Interviewer: How does a binder grip a largely helical surface where greasy side chains and exposed backbone lie among positive charges? That is the problem at this site on a sterol carrier protein from Nocardioides faecalis.

The target sequence is: MGFKDADEVRHFVGGVFLTGFAHPEIGPRLRDSAVVLRLVFTEPASELVVDMPGGRIGAAEDLPEPTVVMRVKAAFANAYFQGRLNLPLAIARRQIAVEGALGGVLKLAPLSAILVPDYVASLRAERRDDLIVR

The starting design, a 91-residue minibinder, is: DEEEEEEEEEELFEYLEKFLEDLIEILIDVAEENGYDFENDDSLEKLRDKFEKVLRYFSKKDDEAFERILKKFVDIIQDLIDEIEEAKKRQ

Folding the sequences together gives this model.
């Protein structure tokens, strides 16, 4: 199926970034970046800002100006954090619209693979096994 | 440590280079799906290589130029894919 509502998208996708910030190897690399990422989701509509230097997530009005904005269907973000989205293909086919400092995000992208097990575990822990992509 | 920092930057830039390689391969696949046969033509790979050199040059010198050039490369690939698919519809 899909994410239930905007809060669920922010919960699971935001959760992976919080796990990253707490991770002893990944957290410092995220905080050392100059990336402030605004994620704008559809289906359902939701948004989230990830302030890498600040080590926090939240709403746009509470956080610094984004250096990069990415617009994407929530289902594709779900697939990405499970290691099931081909990022070059998604960008080439306009499944992800990017404005701003793409390079900063790409330099951090390899770190997401390390967090795949944690993301999948978070889905199982909340009985959303139906979101796991085969 | 300056040596450790250089290794980390090289590793991260290798990911970027793979991303650019994948974008070019996708463009090639789209063109072939729509009737163009590249045969032994490696012009797109050579262009990608030049972009990679330019991006590496600016990566430590001018972050704004780096980001603008990278975005331009991505925009060009996206636009070419759109044009190839639009041309197919006209047939």
């Amino acid at each position: 199926m899909g994410f239930k509502d905007a809060d669920e998208v922010r919960h699971f996708v935001g959760g992976v970034f919080l796990t990253g910030f707490a991770h002893p190897e990944i957290g410092p690399r995220l905080r050392d970046s100059a990336v402030v990422l605004r994620l704008v989701f559809t289906e359902p509509a939701s948004e989230l800002v990830v302030d890498m230097p600040g080590g926090r997530i939240g709403a746009a009005e509470d956080l610094p100006e984004p250096t990069v904005v990415m617009r994407v269907k929530a289902a594709f973000a779900n697939a990405y954090f499970q290691g099931r989205l081909n990022l070059p293909l998604a960008i080439a086919r306009r499944q992800i619209a990017v404005e701003g400092a793409l390079g900063g995000v790409l330099k951090l992208a390899p770190l997401s693979a390390i967090l795949v097990p944690d993301y999948v575990a978070s889905l199982r822990a909340e009985r959303r096994d139906d979101l796991i992509v085969r | 440590d300056e040596e450790e920092e250089e290794e980390e930057e090289e590793e991260l830039f290798e990911y970027l280079e793979k991303f650019l390689e994948d974008l070019i391969e996708i463009l090639i696949d789209v063109a072939e799906e729509n009737g163009y046969d590249f045969e032994n033509d490696d012009s797109l790979e050579k262009l990608r290589d030049k972009f990679e050199k330019v991006l590496r040059y600016f990566s430590k010198k001018d972050d704004e130029a780096f980001e603008r050039i990278l975005k331009k490369f991505v925009d060009i690939i996206q636009d070419l894919i759109d044009e190839i698919e639009e041309a197919k519809k006209r047939q």

Designer: All structures and binding outcomes here are computed, not measured. The binder meets the site with its first and third helices. Each variant is compared with the incumbent, the best design so far.

Interviewer: What does Y15→R do in the binder's first helix?

Designer: It is predicted to diminish binding sharply. The tyrosine lies against the target's L106, A109 and P110, and with arginine the model cannot place the binder reliably. A flexible, charged side chain is probably a poor substitute for a broad ring on that nonpolar patch.

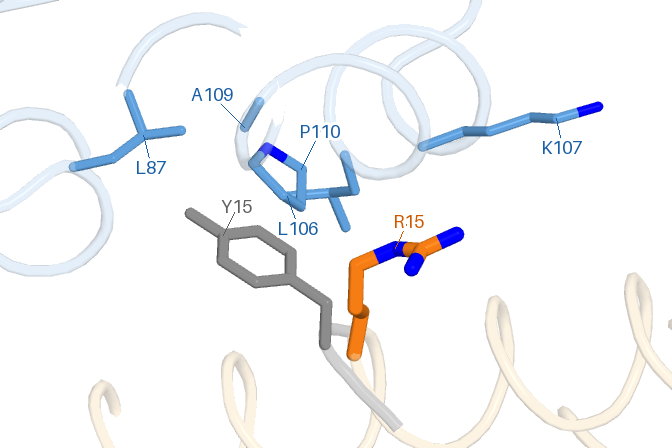
Y15→R near target L106, A109 and P110, with the old side chain gray, the new one orange and target residues blue. Each close-up shows one of several predicted models, with close polar atoms joined by dashes; a bond that most other predictions lack is treated as absent in the text.

Interviewer: What about I26→M in the first helix with Q78→R in the third?

Designer: The pair comes out behind in the prediction. Methionine keeps isoleucine's contacts with target L89 and A92 but trades P88 for R93. Arginine loses glutamine's hydrogen bond to the backbone of target I91 and brings a positive charge close to R94. Elsewhere, binder D22 gains a hydrogen bond to target N86, while binder E85 loses its salt bridge to R93. The lost bonds and the repulsion are plausible costs, though neither change can be blamed alone.

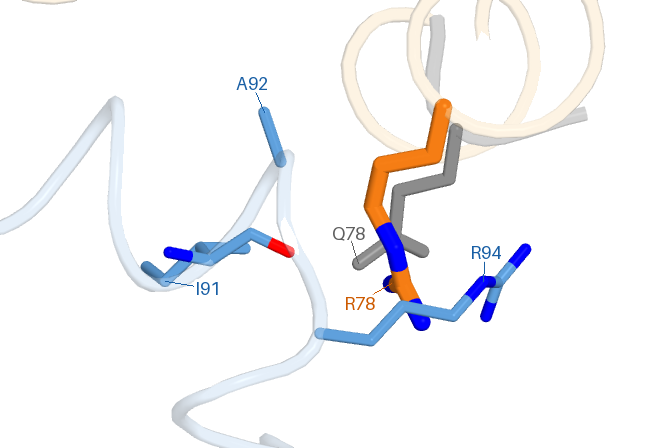
Q78→R beside target I91, A92 and R94.

Interviewer: And L70→R, in the third helix?

Designer: That variant is far less likely to bind, by the model. Leucine rests against target L102, whereas arginine leaves no dependable binding arrangement. Presumably this greasy spot cannot compensate a charge for the water it must shed.

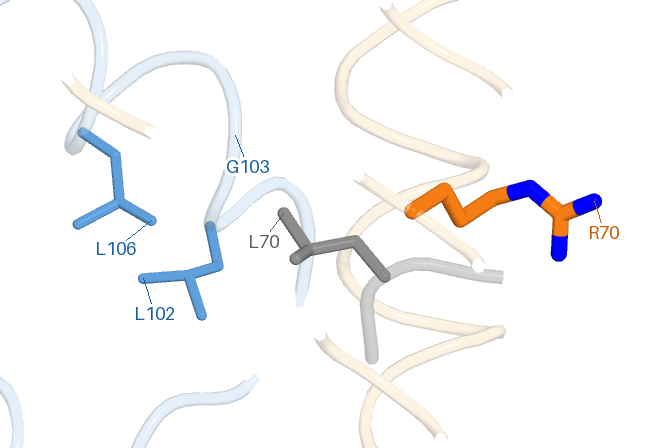
L70→R, overlaid on the earlier pose, near target L102, G103 and L106.

Interviewer: How do D63→N and I77→V fare together?

Designer: The predicted effect is positive, and this becomes the incumbent. Both sit in the third helix, and neither touches the target consistently, before or after. However, binder K71 now meets target V98 and hydrogen-bonds to its backbone, and binder V74 reaches target L102. The helix may settle differently, but the credit cannot be divided between the changes.

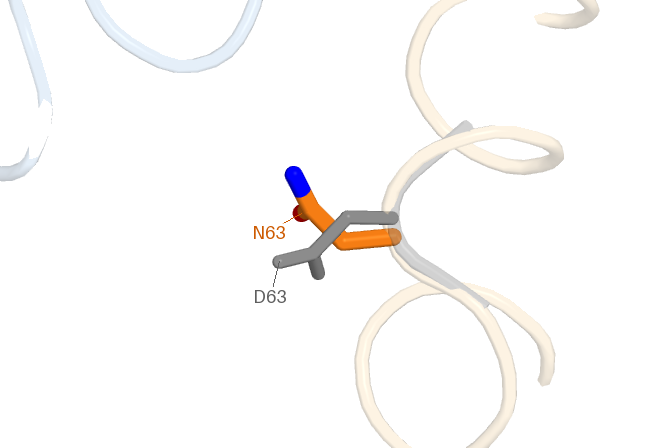
D63→N, with no target residue close enough to show.

Interviewer: What happens with L23→Y in the first helix?

Designer: It is predicted to diminish binding. In the incumbent, leucine touches target A92, while tyrosine touches P88 instead. Binder D22, N63 and L70 gain contacts with target N86, K107 and L106, respectively, but the recent contacts of binder K71 and V74 vanish. The larger ring may shift how the whole binder sits.

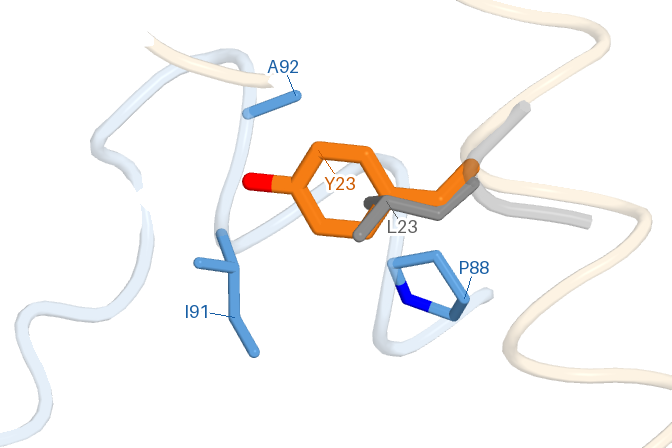
L23→Y beside target P88, I91 and A92.

Interviewer: And F66→L, in the third helix?

Designer: It falls far behind in the prediction. Phenylalanine lies over target G103, and with leucine the model finds no convincing complex. Glycine has no side chain, so it leaves backbone exposed that a flat ring probably covers better than a smaller, branched group.

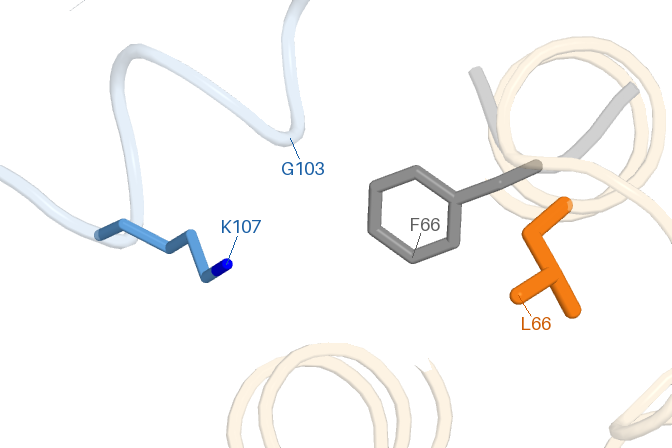
F66→L near target G103 and K107.

Interviewer: How does the same swap fare in the first helix, F19→L?

Designer: The predicted effect is strongly negative. This ring spans target P88, I91 and L106, linking two stretches of the site. With leucine, the binder's placement becomes uncertain. Leucine is hydrophobic too, so size and shape seem to be what count.

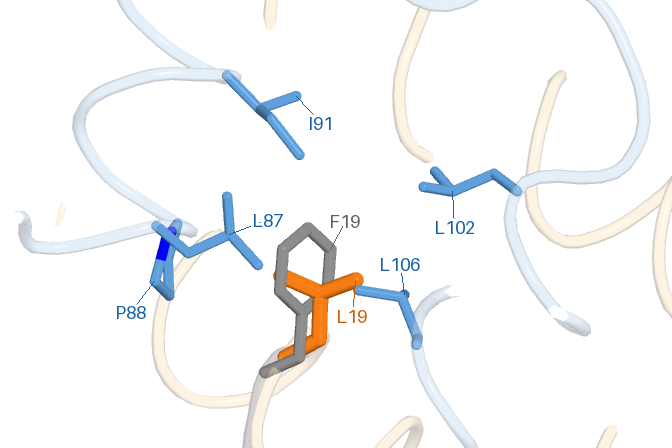
F19→L, overlaid on the earlier pose, among target L87, P88, I91, L102 and L106.

Interviewer: What about K60→E in the second helix?

Designer: The variant is more likely to bind, by the model, and takes over as incumbent. Neither side chain has a lasting contact with the target, so contacts do not explain this. A more negative binder might suit a site bearing arginines and lysine, but that is conjecture.

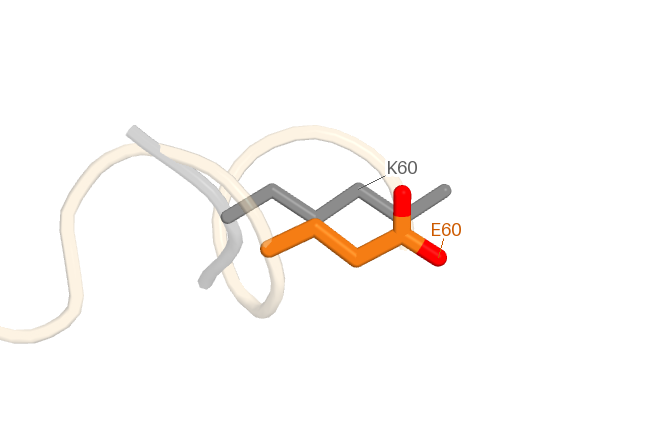
K60→E, with no target residue near enough to draw.

Interviewer: What does Q78→I do?

Designer: It comes out behind in the prediction. Isoleucine touches target I91 and R94, but loses A92 and cannot donate glutamine's hydrogen bond to the I91 backbone. Binder F19 picks up target L87, apparently too little to compensate. Both replacements at position 78 lose that hydrogen bond, which suggests it matters.

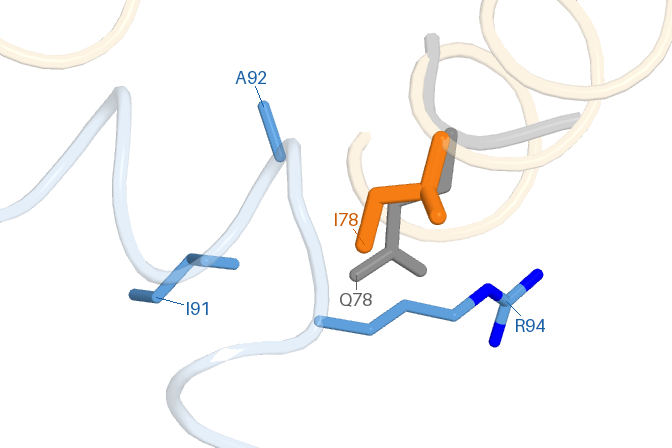
Q78→I beside target I91, A92 and R94.

Interviewer: How about E7→A, E8→I and L12→V, all early in the first helix?

Designer: Together they are predicted to boost binding, and all are carried forward. Position 7 stays off the target. E8 only grazes target R29, whereas isoleucine settles against it; arginine's hydrocarbon stem can make nonpolar contacts despite its charged tip. Valine keeps leucine's contact with target K107 but gives up P110. The closer fit at R29 may help, though no change is tested alone.

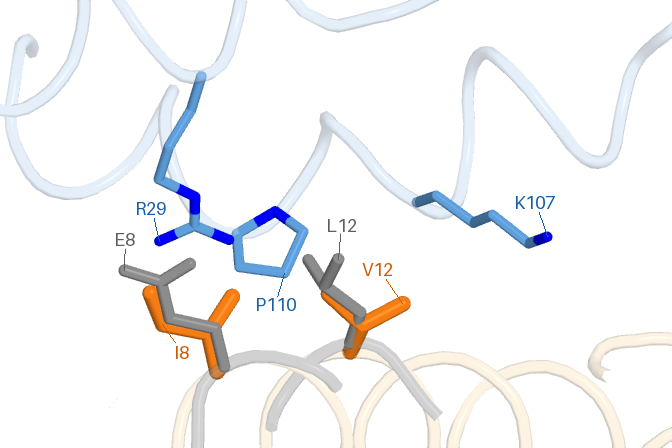
L12→V and E8→I with target R29, K107 and P110.

Interviewer: And S43→A, in the second helix?

Designer: The prediction puts it ahead, making it the incumbent. Neither residue engages the target. Elsewhere, binder L16 and L70 gain contact with target L106 and binder F58 with K107, while binder I26 loses A92. Alanine favors helices more than serine does, so it may help indirectly by steadying the fold.

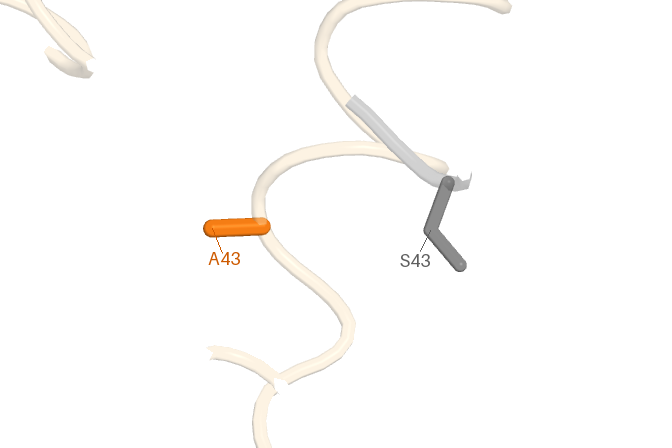
S43→A, with the old binder overlaid on the new pose and no target residue close enough to show.

Interviewer: What comes of Y15→F with D82→E in the third helix?

Designer: Predicted binding is essentially unchanged, so the incumbent stays. Phenylalanine covers target L106, A109 and P110 just as tyrosine does, and glutamate preserves aspartate's salt bridge to target R94. The ring and the negative charge appear to matter more than the hydroxyl or the acid's exact length.

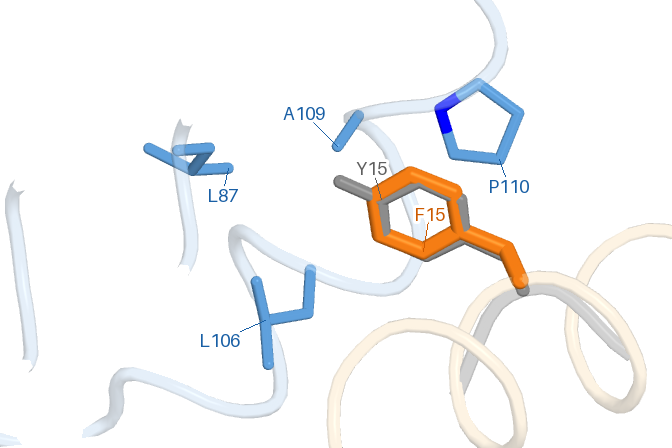
Y15→F near target L87, L106, A109 and P110.

Interviewer: And F66→K with E85→K, both in the third helix?

Designer: By the model, that variant is much less likely to bind. The incumbent's F66 lies against target G103 and K107, and its E85 forms a salt bridge with target R93. The variant has no trustworthy docking. Each lysine would face a like charge, and the ring is gone too, so either change could be responsible.

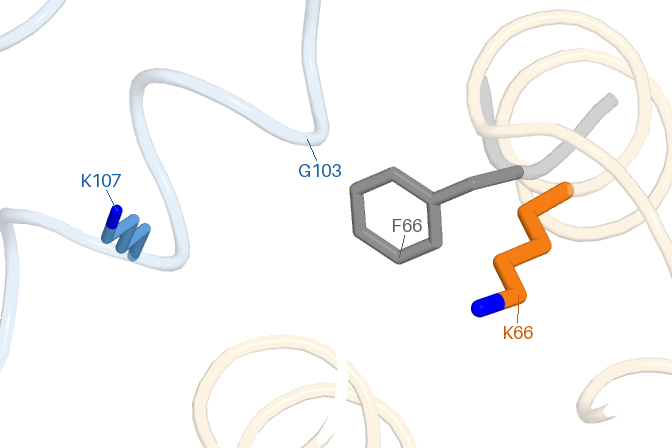
F66→K near target G103 and K107.

Interviewer: What about E11→F, E67→R and E85→D?

Designer: The predicted effect is heavily negative, and no clear bound arrangement emerges. In the incumbent's first helix, E11 pairs with target R29 and touches P110. In the third, E67 sits against target A101 and G103 and hydrogen-bonds to the backbone of L102, G103 and G104. A carboxylate suits exposed backbone NH groups, and arginine cannot accept their hydrogen bonds. Phenylalanine cannot form a salt bridge, and aspartate shortens the reach toward target R93. Any of these could contribute.

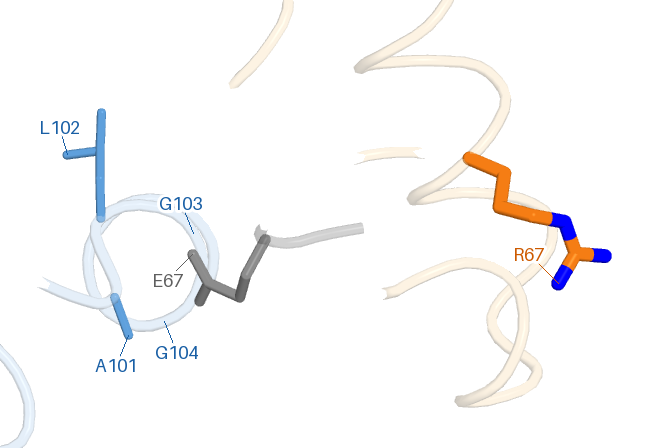
E67→R, overlaid on the earlier pose, beside target A101, L102, G103 and G104.

Interviewer: How does L16→I fare in the first helix?

Designer: It comes out about level in the prediction and is not kept. Leucine sits against target L106, while isoleucine only brushes it, and binder Y15 loses that contact too. Some loosening here seems tolerable.

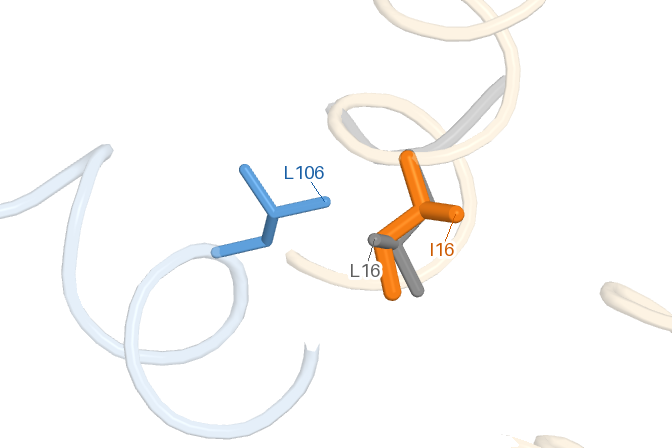
L16→I beside target L106.

Interviewer: And L70→A?

Designer: A large drop in binding is predicted. Leucine now touches both target L102 and L106, and with alanine the model cannot settle on a complex. Since both a long, charged side chain and a tiny one fare badly, this position probably needs nonpolar bulk.

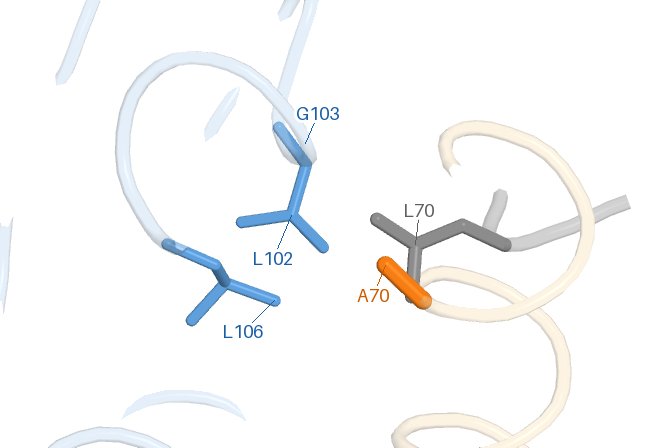
L70→A near target L102, G103 and L106.

Interviewer: What do I8→V, I26→E and F66→P do together?

Designer: They come out far behind in the prediction, with no reliable placement on the target. Valine shortens the side chain that meets target R29, and glutamate puts a charge where isoleucine meets target P88 and L89. Proline removes the ring from target G103 and K107 and may distort the binder's helix. The earlier leucine result makes position 66 a suspect, without clearing the others.

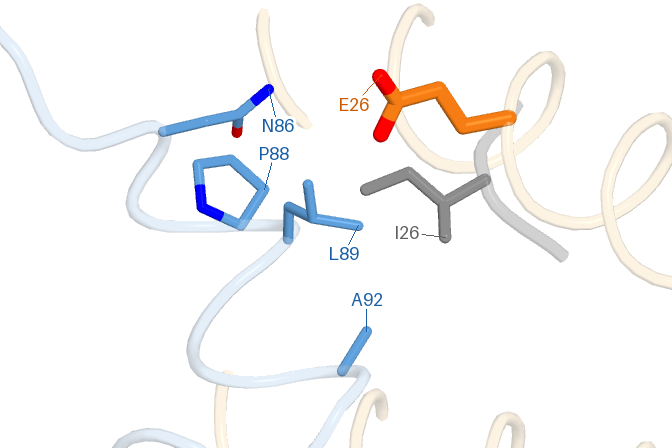
I26→E, overlaid on the earlier pose, near target N86, P88, L89 and A92.

Interviewer: What about L23→A with N63→D?

Designer: That combination is predicted to diminish binding greatly. Leucine here contacts target P88 and A92, whereas alanine merely skims N86 and L89. Binder Y15, F19 and D22 also lose target L106, I91 and P88, respectively. At position 63, a hydrogen bond to target K107 becomes a salt bridge. The loosened first helix seems the likelier cost, although the changes are not separated.

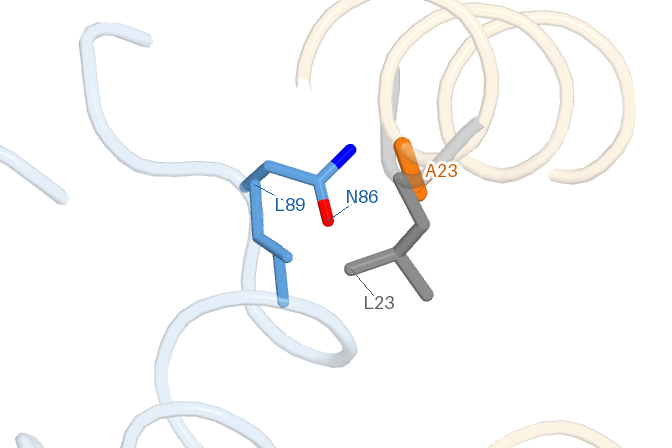
L23→A near target N86 and L89, with the old binder overlaid on the new pose.

Interviewer: And N63→E?

Designer: The predicted effect is neutral, and the incumbent stands. Asparagine's hydrogen bond to target K107 again becomes a salt bridge, perhaps offset by the cost of taking the charges out of water. An acid can evidently be tolerated here, which points further toward L23→A in the previous variant.

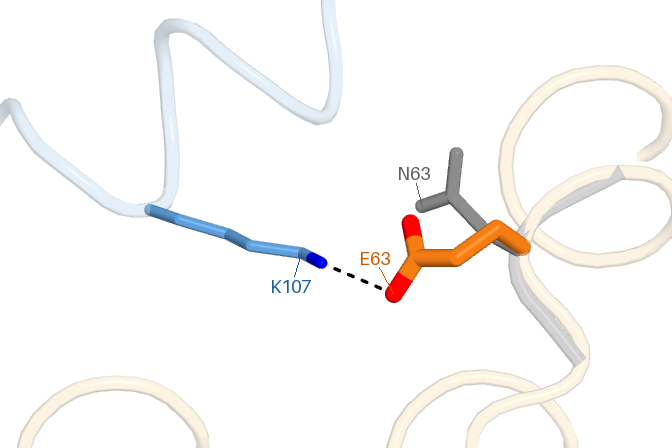
N63→E beside target K107.

Interviewer: Which design is best overall?

Designer: The one carrying E7→A, E8→I, L12→V, S43→A, K60→E, D63→N and I77→V. It comes out far ahead of the start in the prediction, with a confidently modelled interface.

Its sequence is: DEEEEEAIEEEVFEYLEKFLEDLIEILIDVAEENGYDFENDDALEKLRDKFEKVLRYFSEKDNEAFERILKKFVDIVQDLIDEIEEAKKRQ

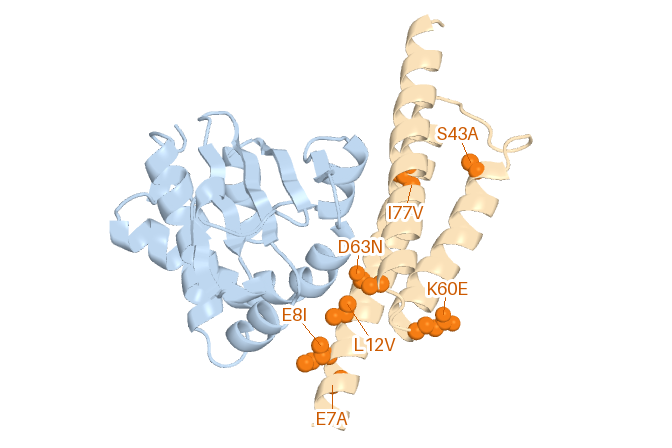
The final complex, with the target pale blue, the binder pale orange and side chains that differ from the start as orange spheres.

Interviewer: So what does this target want from a binder?

Designer: The predictions favor a well-filled nonpolar center. That means aromatic rings at binder positions 15, 19 and 66, over the target's L106 to P110 patch, its P88 and I91, and its G103, respectively. It also means leucine-sized side chains at 70, against target L102 and L106, and at 23, against P88 and A92.

Around that center, they favor glutamine at binder position 78 to bond with the target's backbone. The best design also keeps E67 for backbone bonding, and acids at 11, 79, 82 and 85 facing target R29, R94 and R93, though none of these is tested alone. Positions 16 and 63 allow some latitude, and changes away from the interface can help.

The predictions argue against putting charge in the nonpolar center, shrinking its side chains, crowding position 23, or setting positive residues against the target's arginines and lysine.